Q: The target is UPF0102 protein H0T73_09090 from Chloroflexota: MGRRDLHARGNRGELWAARALRAAGYRILARRWRIPGGEIDLIAEDGDGYAFVEVKTRQDHRFGSPEAAVGRRKLARLHRAAEQWLADEVGDAPVAWRVDVVAVEMDAHQGALPRRITIFRYFEV

The starting minibinder has 71 residues: EEYVDVTITITLRKNPDGTYTPDRITIYFNNFTDDGFDDFATGGRIVYVDDDGDLVIVTRFRAPIDIDDEQ

Modelled complex:
Amino acid sequence: MGRRDLHARGNRGELWAARALRAAGYRILARRWRIPGGEIDLIAEDGDGYAFVEVKTRQDHRFGSPEAAVGRRKLARLHRAAEQWLADEVGDAPVAWRVDVVAVEMDAHQGALPRRITIFRYFEV
Amino acid sequence: EEYVDVTITITLRKNPDGTYTPDRITIYFNNFTDDGFDDFATGGRIVYVDDDGDLVIVTRFRAPIDIDDEQ
Repeated sequence: MGRRDLHARGNRGELWAARALRAAGYRILARRWRIPGGEIDLIAEDGDGYAFVEVKTRQDHRFGSPEAAVGRRKLARLHRAAEQWLADEVGDAPVAWRVDVVAVEMDAHQGALPRRITIFRYFEV
Repeated sequence: EEYVDVTITITLRKNPDGTYTPDRITIYFNNFTDDGFDDFATGGRIVYVDDDGDLVIVTRFRAPIDIDDEQ
């Protein structure tokens, strides 16, 4: 029932991330894809295969990079969800896939506008 | 309506074998960049090799500020 409200509430960084990915040549396949025990912020593809994307958002005045907050437990949940999506949509065929992280740095002075978005391809912890 | 200038910088790392691997893609809004291309003309594209030997592709374009689920 309230899932749409939570989705909308956290959504601005994800919308900017999707725009940035499209500008970088990705094609967005799904947003906020869920299974029990896992969720993927964005699913996309480019010339190298499928990208399962985690979006992290930071305000300008905070120290540290947004991607530093992606831990091993979060990556494990992401991998579980990615494998389920591949089974559902692609089946048993071997396909190239990876995890990407999109770091969205919001500009508090400009409100809804990001200052910088960085796509980290093949993200590893 | 209202628009923002967008700068996309793609840095491809040069591998020891001479090939290039995409490493990081950075997108700046309102012409904030780390690479000093603030005066770069909108709609243009620059390709160069930086001091580390990495291939850098910089593209600028104008996009609407109003963001939603549409393309």

Where does it sit on the target?

A: The site combines a target strand, Arg115 to Phe120, its flanking loops, and a helix bearing Trp16, Arg19, Ala20 and Ala24. The binder's second strand pairs with that strand through backbone hydrogen bonds. All structures and binding outcomes here are computed, not measured.

Q: What comes of p.Asp34Glu, p.Ile67Val and p.Asp69Ser together?

A: The design scores below the parent sequence, meaning the best so far. Among these binder loop residues, Ile67 rests against target Leu15, Trp16 and Arg19, Asp69 grazes Leu15 and Arg31, and Asp34 has no stable contact. The variant cannot be placed reliably, and no single mutation can be blamed.

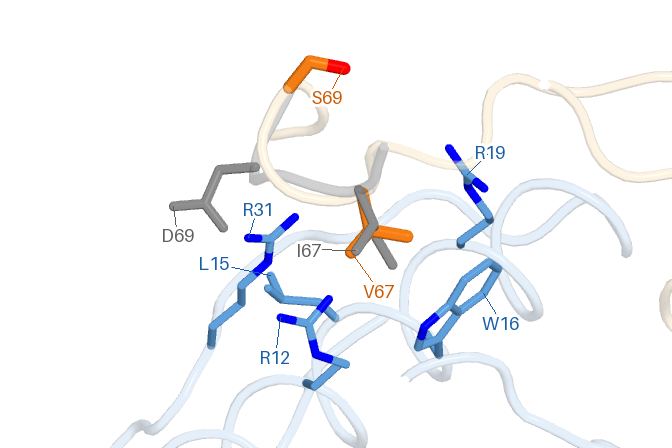
Binder p.Ile67Val and p.Asp69Ser, with old side chains gray, new ones orange, and target Arg12, Leu15, Trp16, Arg19 and Arg31 blue. The close-ups each come from a single predicted structure, whose polar contacts are dashed; the description keeps to bonds found in a majority of the models.

Q: And p.Val4Trp, in the first strand?

A: It is predicted to be harmless, without advancing on the parent sequence. The large ring reaches target Trp16 and Leu113, where valine has no lasting contact, but binder Ile67 loses target Leu15, perhaps cancelling the gain.

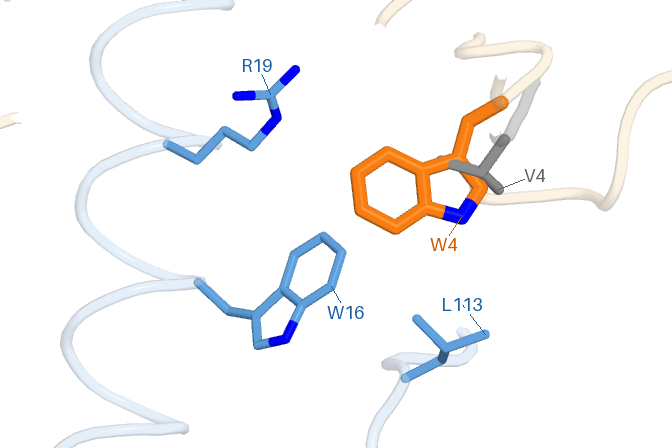
Binder p.Val4Trp with target Trp16, Arg19 and Leu113.

Q: How does p.Ile25Leu fare, in the second strand?

A: It underperforms in silico. Isoleucine lies against target Ala24, Ile119 and Arg121 and pairs its backbone with Ile119; leucine yields no dependable placement. Since the two are equal in size, the position of the branch probably matters.

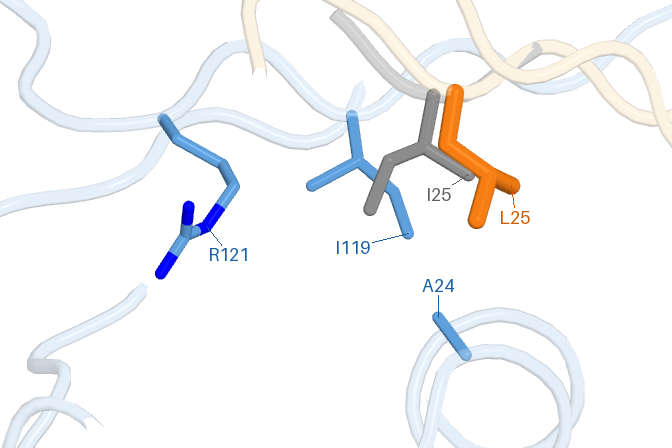
Binder p.Ile25Leu with target Ala24, Ile119 and Arg121.

Q: What about p.Asn30Arg, p.Asp34Tyr and p.Ile67Met?

A: This design ranks lower, and its position on the target is uncertain. Binder Asn30 only brushes target Leu113 and Asp34 has no steady partner, so disturbing Ile67's fit against the target helix is a plausible but unisolated cause.

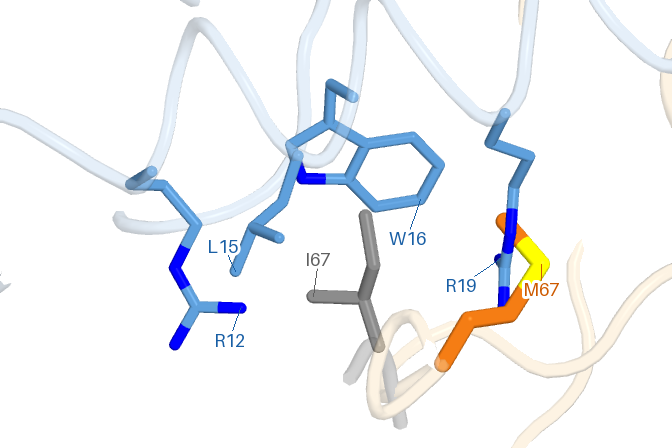
Binder p.Ile67Met, laid onto the earlier design's pose, with target Arg12, Leu15, Trp16 and Arg19.

Q: What does p.Pro22Val do?

A: It outperforms the parent sequence in silico and is carried forward. This second-strand residue still touches target Arg121 and now adds a backbone hydrogen bond to it. Proline lacks an amide hydrogen, so valine probably lets the strand pairing extend. The gain comes despite lost contacts from binder Ile8, Pro64 and Ile67 to target Ala23, Arg19 and Leu15, respectively.

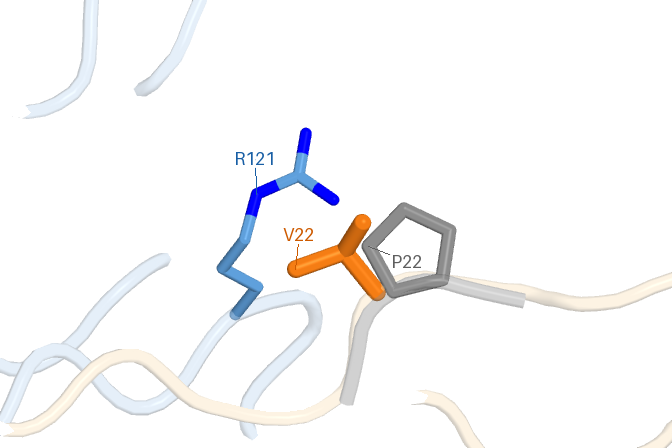
Binder p.Pro22Val with target Arg121.

Q: And p.Ile27Val, along the same strand?

A: It comes out behind. Valine keeps the contact with target Ala20 and the backbone bond to Ile117, but the binder shifts. Its Ile8 regains target Ala23, while its Asp23 loses a backbone bond to Arg121 and its Arg24 leaves Thr118 and Phe120. The shorter side chain may seat the strand differently.

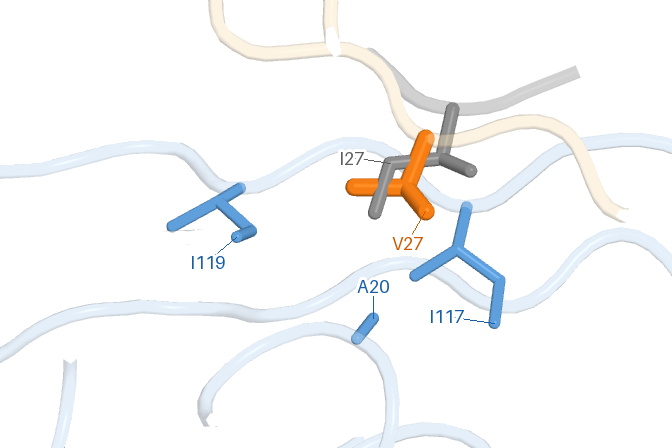
Binder p.Ile27Val with target Ala20, Ile117 and Ile119.

Q: How do p.Arg24Phe, p.Ile25Leu and p.Ile27Ala do together?

A: They score far below the parent sequence. The original residues cover target Thr118, Phe120, Ile119 and Ala20, and no credible complex emerges without them. Leucine at 25 is already unfavorable alone, and alanine at 27 may add a hydrophobic gap.

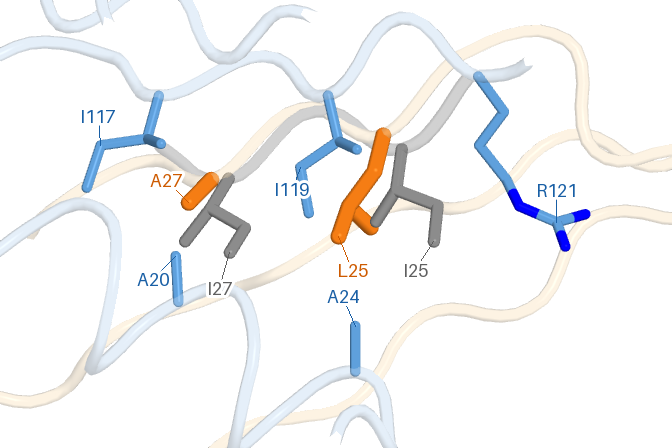
Binder p.Ile25Leu and p.Ile27Ala with target Ala20, Ala24, Ile117, Ile119 and Arg121.

Q: What of p.Ile25Lys, p.Ile27Val and p.Asp66Val?

A: The set is predicted to be very harmful, leaving the binder's placement unresolved. Lysine would bring charge beside hydrophobic target Ile119, valine at 27 ranks lower alone, and binder loop residue Asp66 has a backbone hydrogen bond to target Arg19. Any of these could contribute.

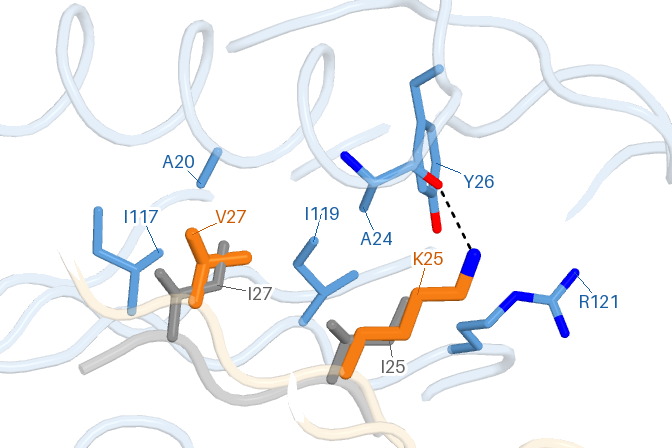
Binder p.Ile25Lys and p.Ile27Val with target Ala20, Ala24, Tyr26, Ile117 and Ile119.

Q: And p.Lys14Arg?

A: It scores about level and is not kept. This first-strand position stays positively charged, and neither side chain steadily meets the target.

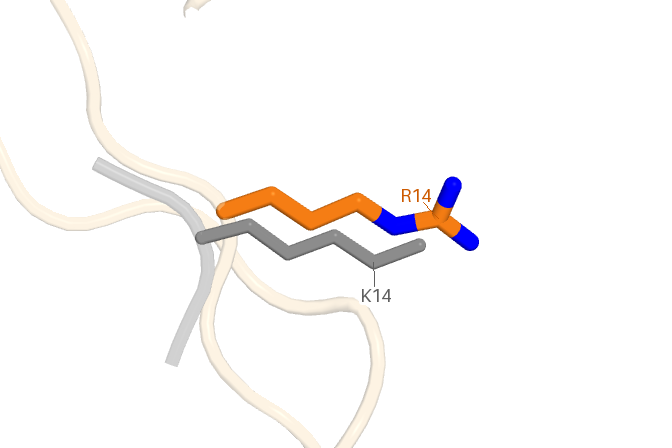
Binder p.Lys14Arg, with no target residue near enough to draw.

Q: How does p.Ile27Leu compare?

A: It roughly ties, so isoleucine stays. Leucine preserves the contact with target Ala20 and the backbone bond to Ile117. Binder Pro64 and Ile67 recover target Arg19 and Leu15, while binder Arg24 loses Thr118. Given valine's result, bulk seems to matter more than branching here.

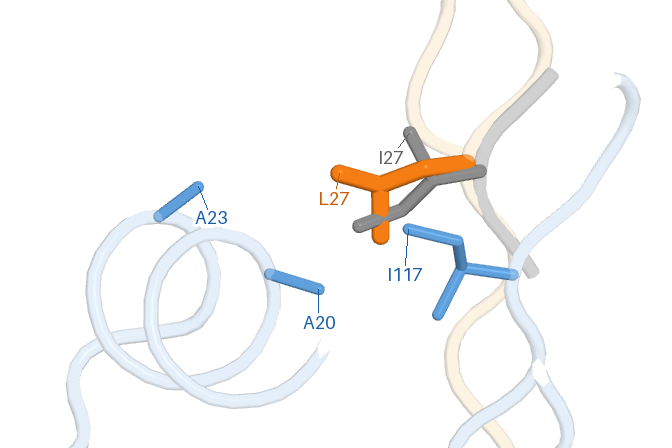
Binder p.Ile27Leu with target Ala20, Ala23 and Ile117.

Q: What happens with p.Val22Trp?

A: The design ranks far lower. Valine nestles against target Arg121 and hydrogen-bonds to it, whereas tryptophan gives no trustworthy arrangement. It too has an amide hydrogen, so its size is the likelier problem.

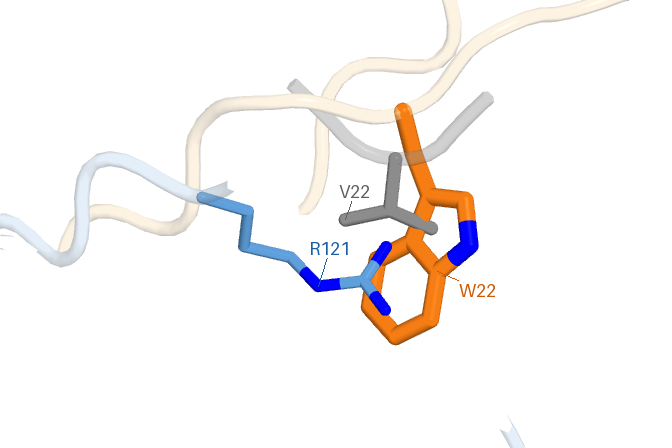
Binder p.Val22Trp with target Arg121.

Q: And p.Ile25Met?

A: It comes out far behind. Isoleucine's side-chain and backbone contacts with target Ile119 give way to an uncertain complex. Methionine is hydrophobic but flexible and unbranched, suggesting that greasiness alone is insufficient.

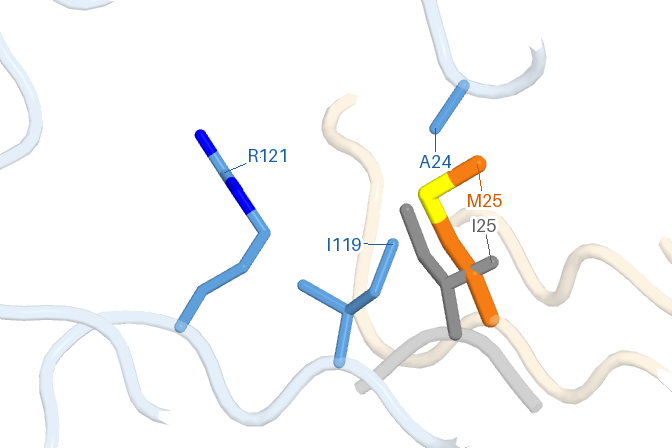
Binder p.Ile25Met with target Ala24, Ile119 and Arg121.

Q: What about p.Thr9Val, p.Thr33Asp and p.Pro64Asp?

A: This design scores above the parent sequence and replaces it. The positions lie in the first strand, a loop and the fourth strand, and none holds a target contact before or after. Elsewhere, binder Val4 now meets target Leu113, and binder Asp34 forms a salt bridge with target Arg115. The benefit looks indirect and cannot be assigned to one mutation.

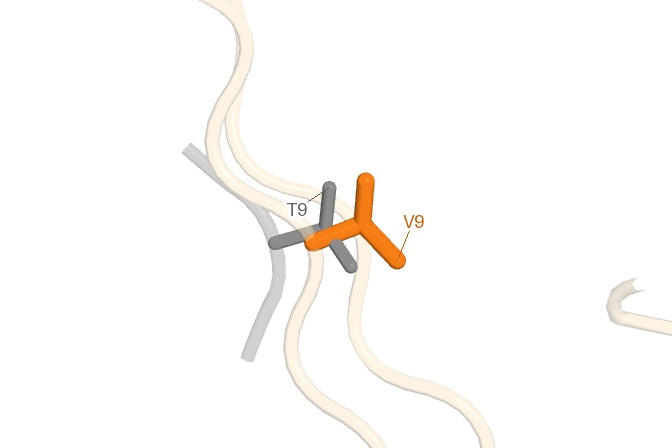
Binder p.Thr9Val, with no target residue near enough to draw.

Q: How does p.Tyr28Asn fare?

A: It is predicted to be helpful and is kept. The second-strand tyrosine leans on target Arg116, while asparagine only skims Arg115 and Arg116. Binder Phe29 gains target Leu113, and the Asp34 salt bridge disappears. A smaller neighbor may let Phe29 settle into hydrophobic surroundings.

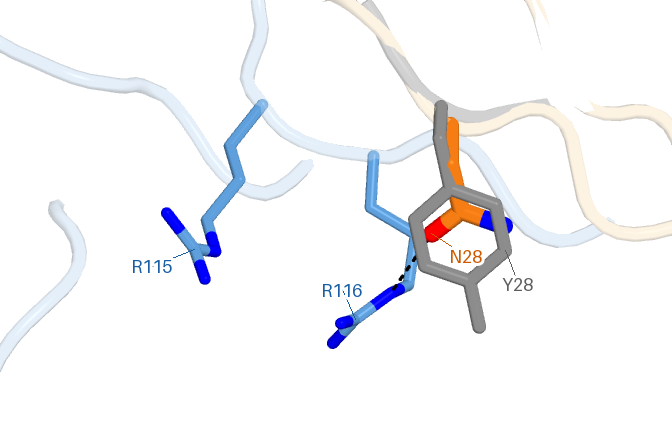
Binder p.Tyr28Asn with target Arg115 and Arg116.

Q: And p.Arg24Ile, p.Asn31Asp and p.Glu70Lys?

A: The ranking hardly moves, and the parent sequence stands. Isoleucine keeps arginine's contact with target Phe120 but not Thr118. In the binder loops, position 31 loses a faint touch on target Arg115, as does 70 on Leu15 and Arg19. A new salt bridge from binder Asp69 to target Arg12 may compensate.

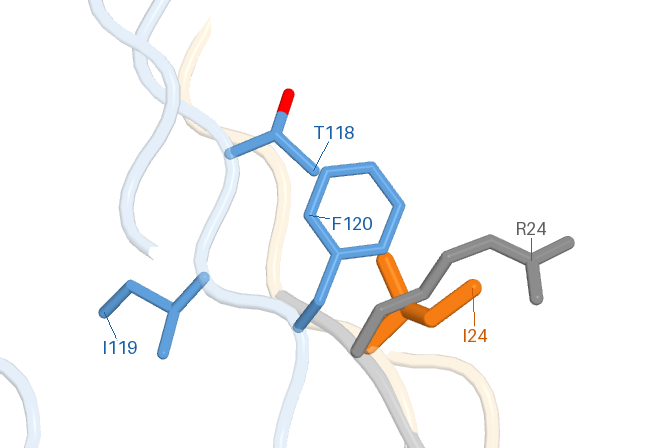
Binder p.Arg24Ile with target Thr118, Ile119 and Phe120.

Q: What comes of p.Val22Glu, p.Ile25Val and p.Glu70Pro?

A: The design underperforms badly in silico and has no reliable placement. Binder Val22 and Ile25 hold target Arg121 and Ile119, while Glu70 scarcely reaches the helix. The strand mutations are therefore the likelier culprits, though neither is isolated.

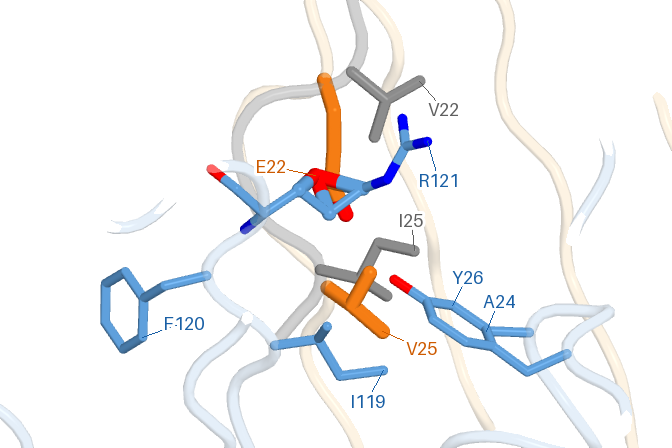
Binder p.Ile25Val and p.Val22Glu with target Ala24, Tyr26, Ile119, Phe120 and Arg121.

Q: What does p.Asp23Ile do?

A: It comes out ahead and joins the parent sequence. Both residues make the same backbone bond to target Arg121, so contacts do not explain the gain. Isoleucine's greater preference for strands may steady the pairing.

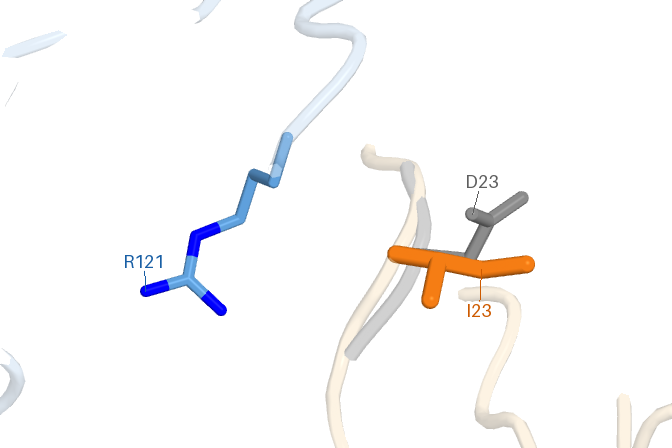
Binder p.Asp23Ile with target Arg121.

Q: And p.Ile67Leu?

A: It is predicted to be harmless but is not adopted. Leucine retains this loop's contact with target Leu113 and adds Trp16, without evident benefit.

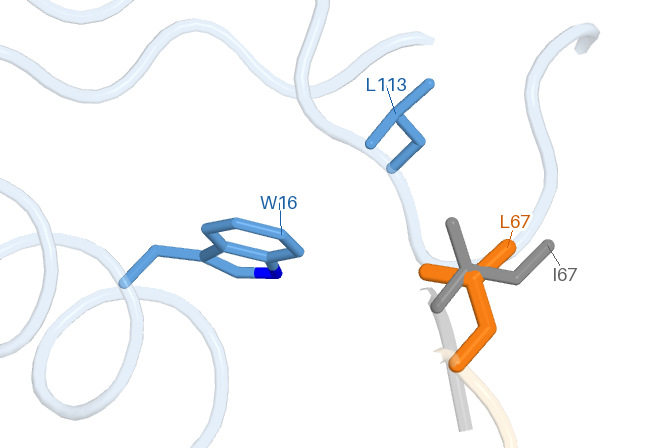
Binder p.Ile67Leu with target Trp16 and Leu113.

Q: How about p.Asn31Ser?

A: It ranks alongside the parent sequence, which stays. Serine drops asparagine's glancing contact with target Arg115, which apparently contributes little.

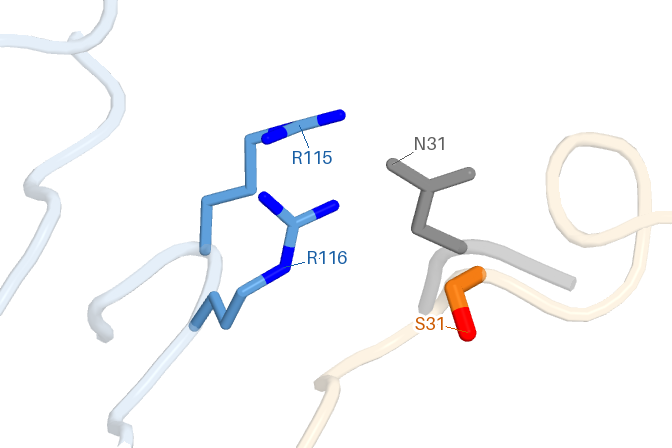
Binder p.Asn31Ser with target Arg115 and Arg116.

Q: Which design ranks highest overall?

A: The one carrying p.Thr9Val, p.Pro22Val, p.Asp23Ile, p.Tyr28Asn, p.Thr33Asp and p.Pro64Asp. It scores far above the start, with a confidently predicted interface. Its sequence is: EEYVDVTIVITLRKNPDGTYTVIRITINFNNFDDDGFDDFATGGRIVYVDDDGDLVIVTRFRADIDIDDEQ

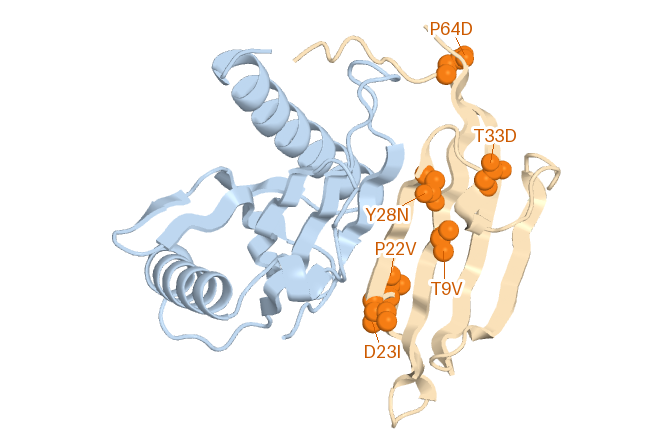
The whole final complex, with the target pale blue, the binder pale orange, and side chains that differ from the start as orange spheres.

Q: So what does this target want from a binder?

A: The predictions favor a well-paired strand, with binder residues 23, 25, 27 and 29 bonded backbone to backbone with target Arg121, Ile119, Ile117 and Arg115. They prefer branched, strand-forming side chains: valine at 22 and isoleucine at 23 and 25. Position 27 takes isoleucine or leucine.

Binder Phe29, never varied, covers target Leu113, Pro114 and Ile117, and binder Arg24 lies over Thr118 and Phe120. At 28, the predictions prefer small, polar asparagine to tyrosine, and in the final model it hydrogen-bonds to target Arg116. Around the edges, binder Val4 and Ile67 meet target Leu113, but extending either to Trp16 brings no predicted gain.

They disfavor proline or tryptophan at 22, shortening the side chain at 27, and replacing Ile25, even with leucine or methionine.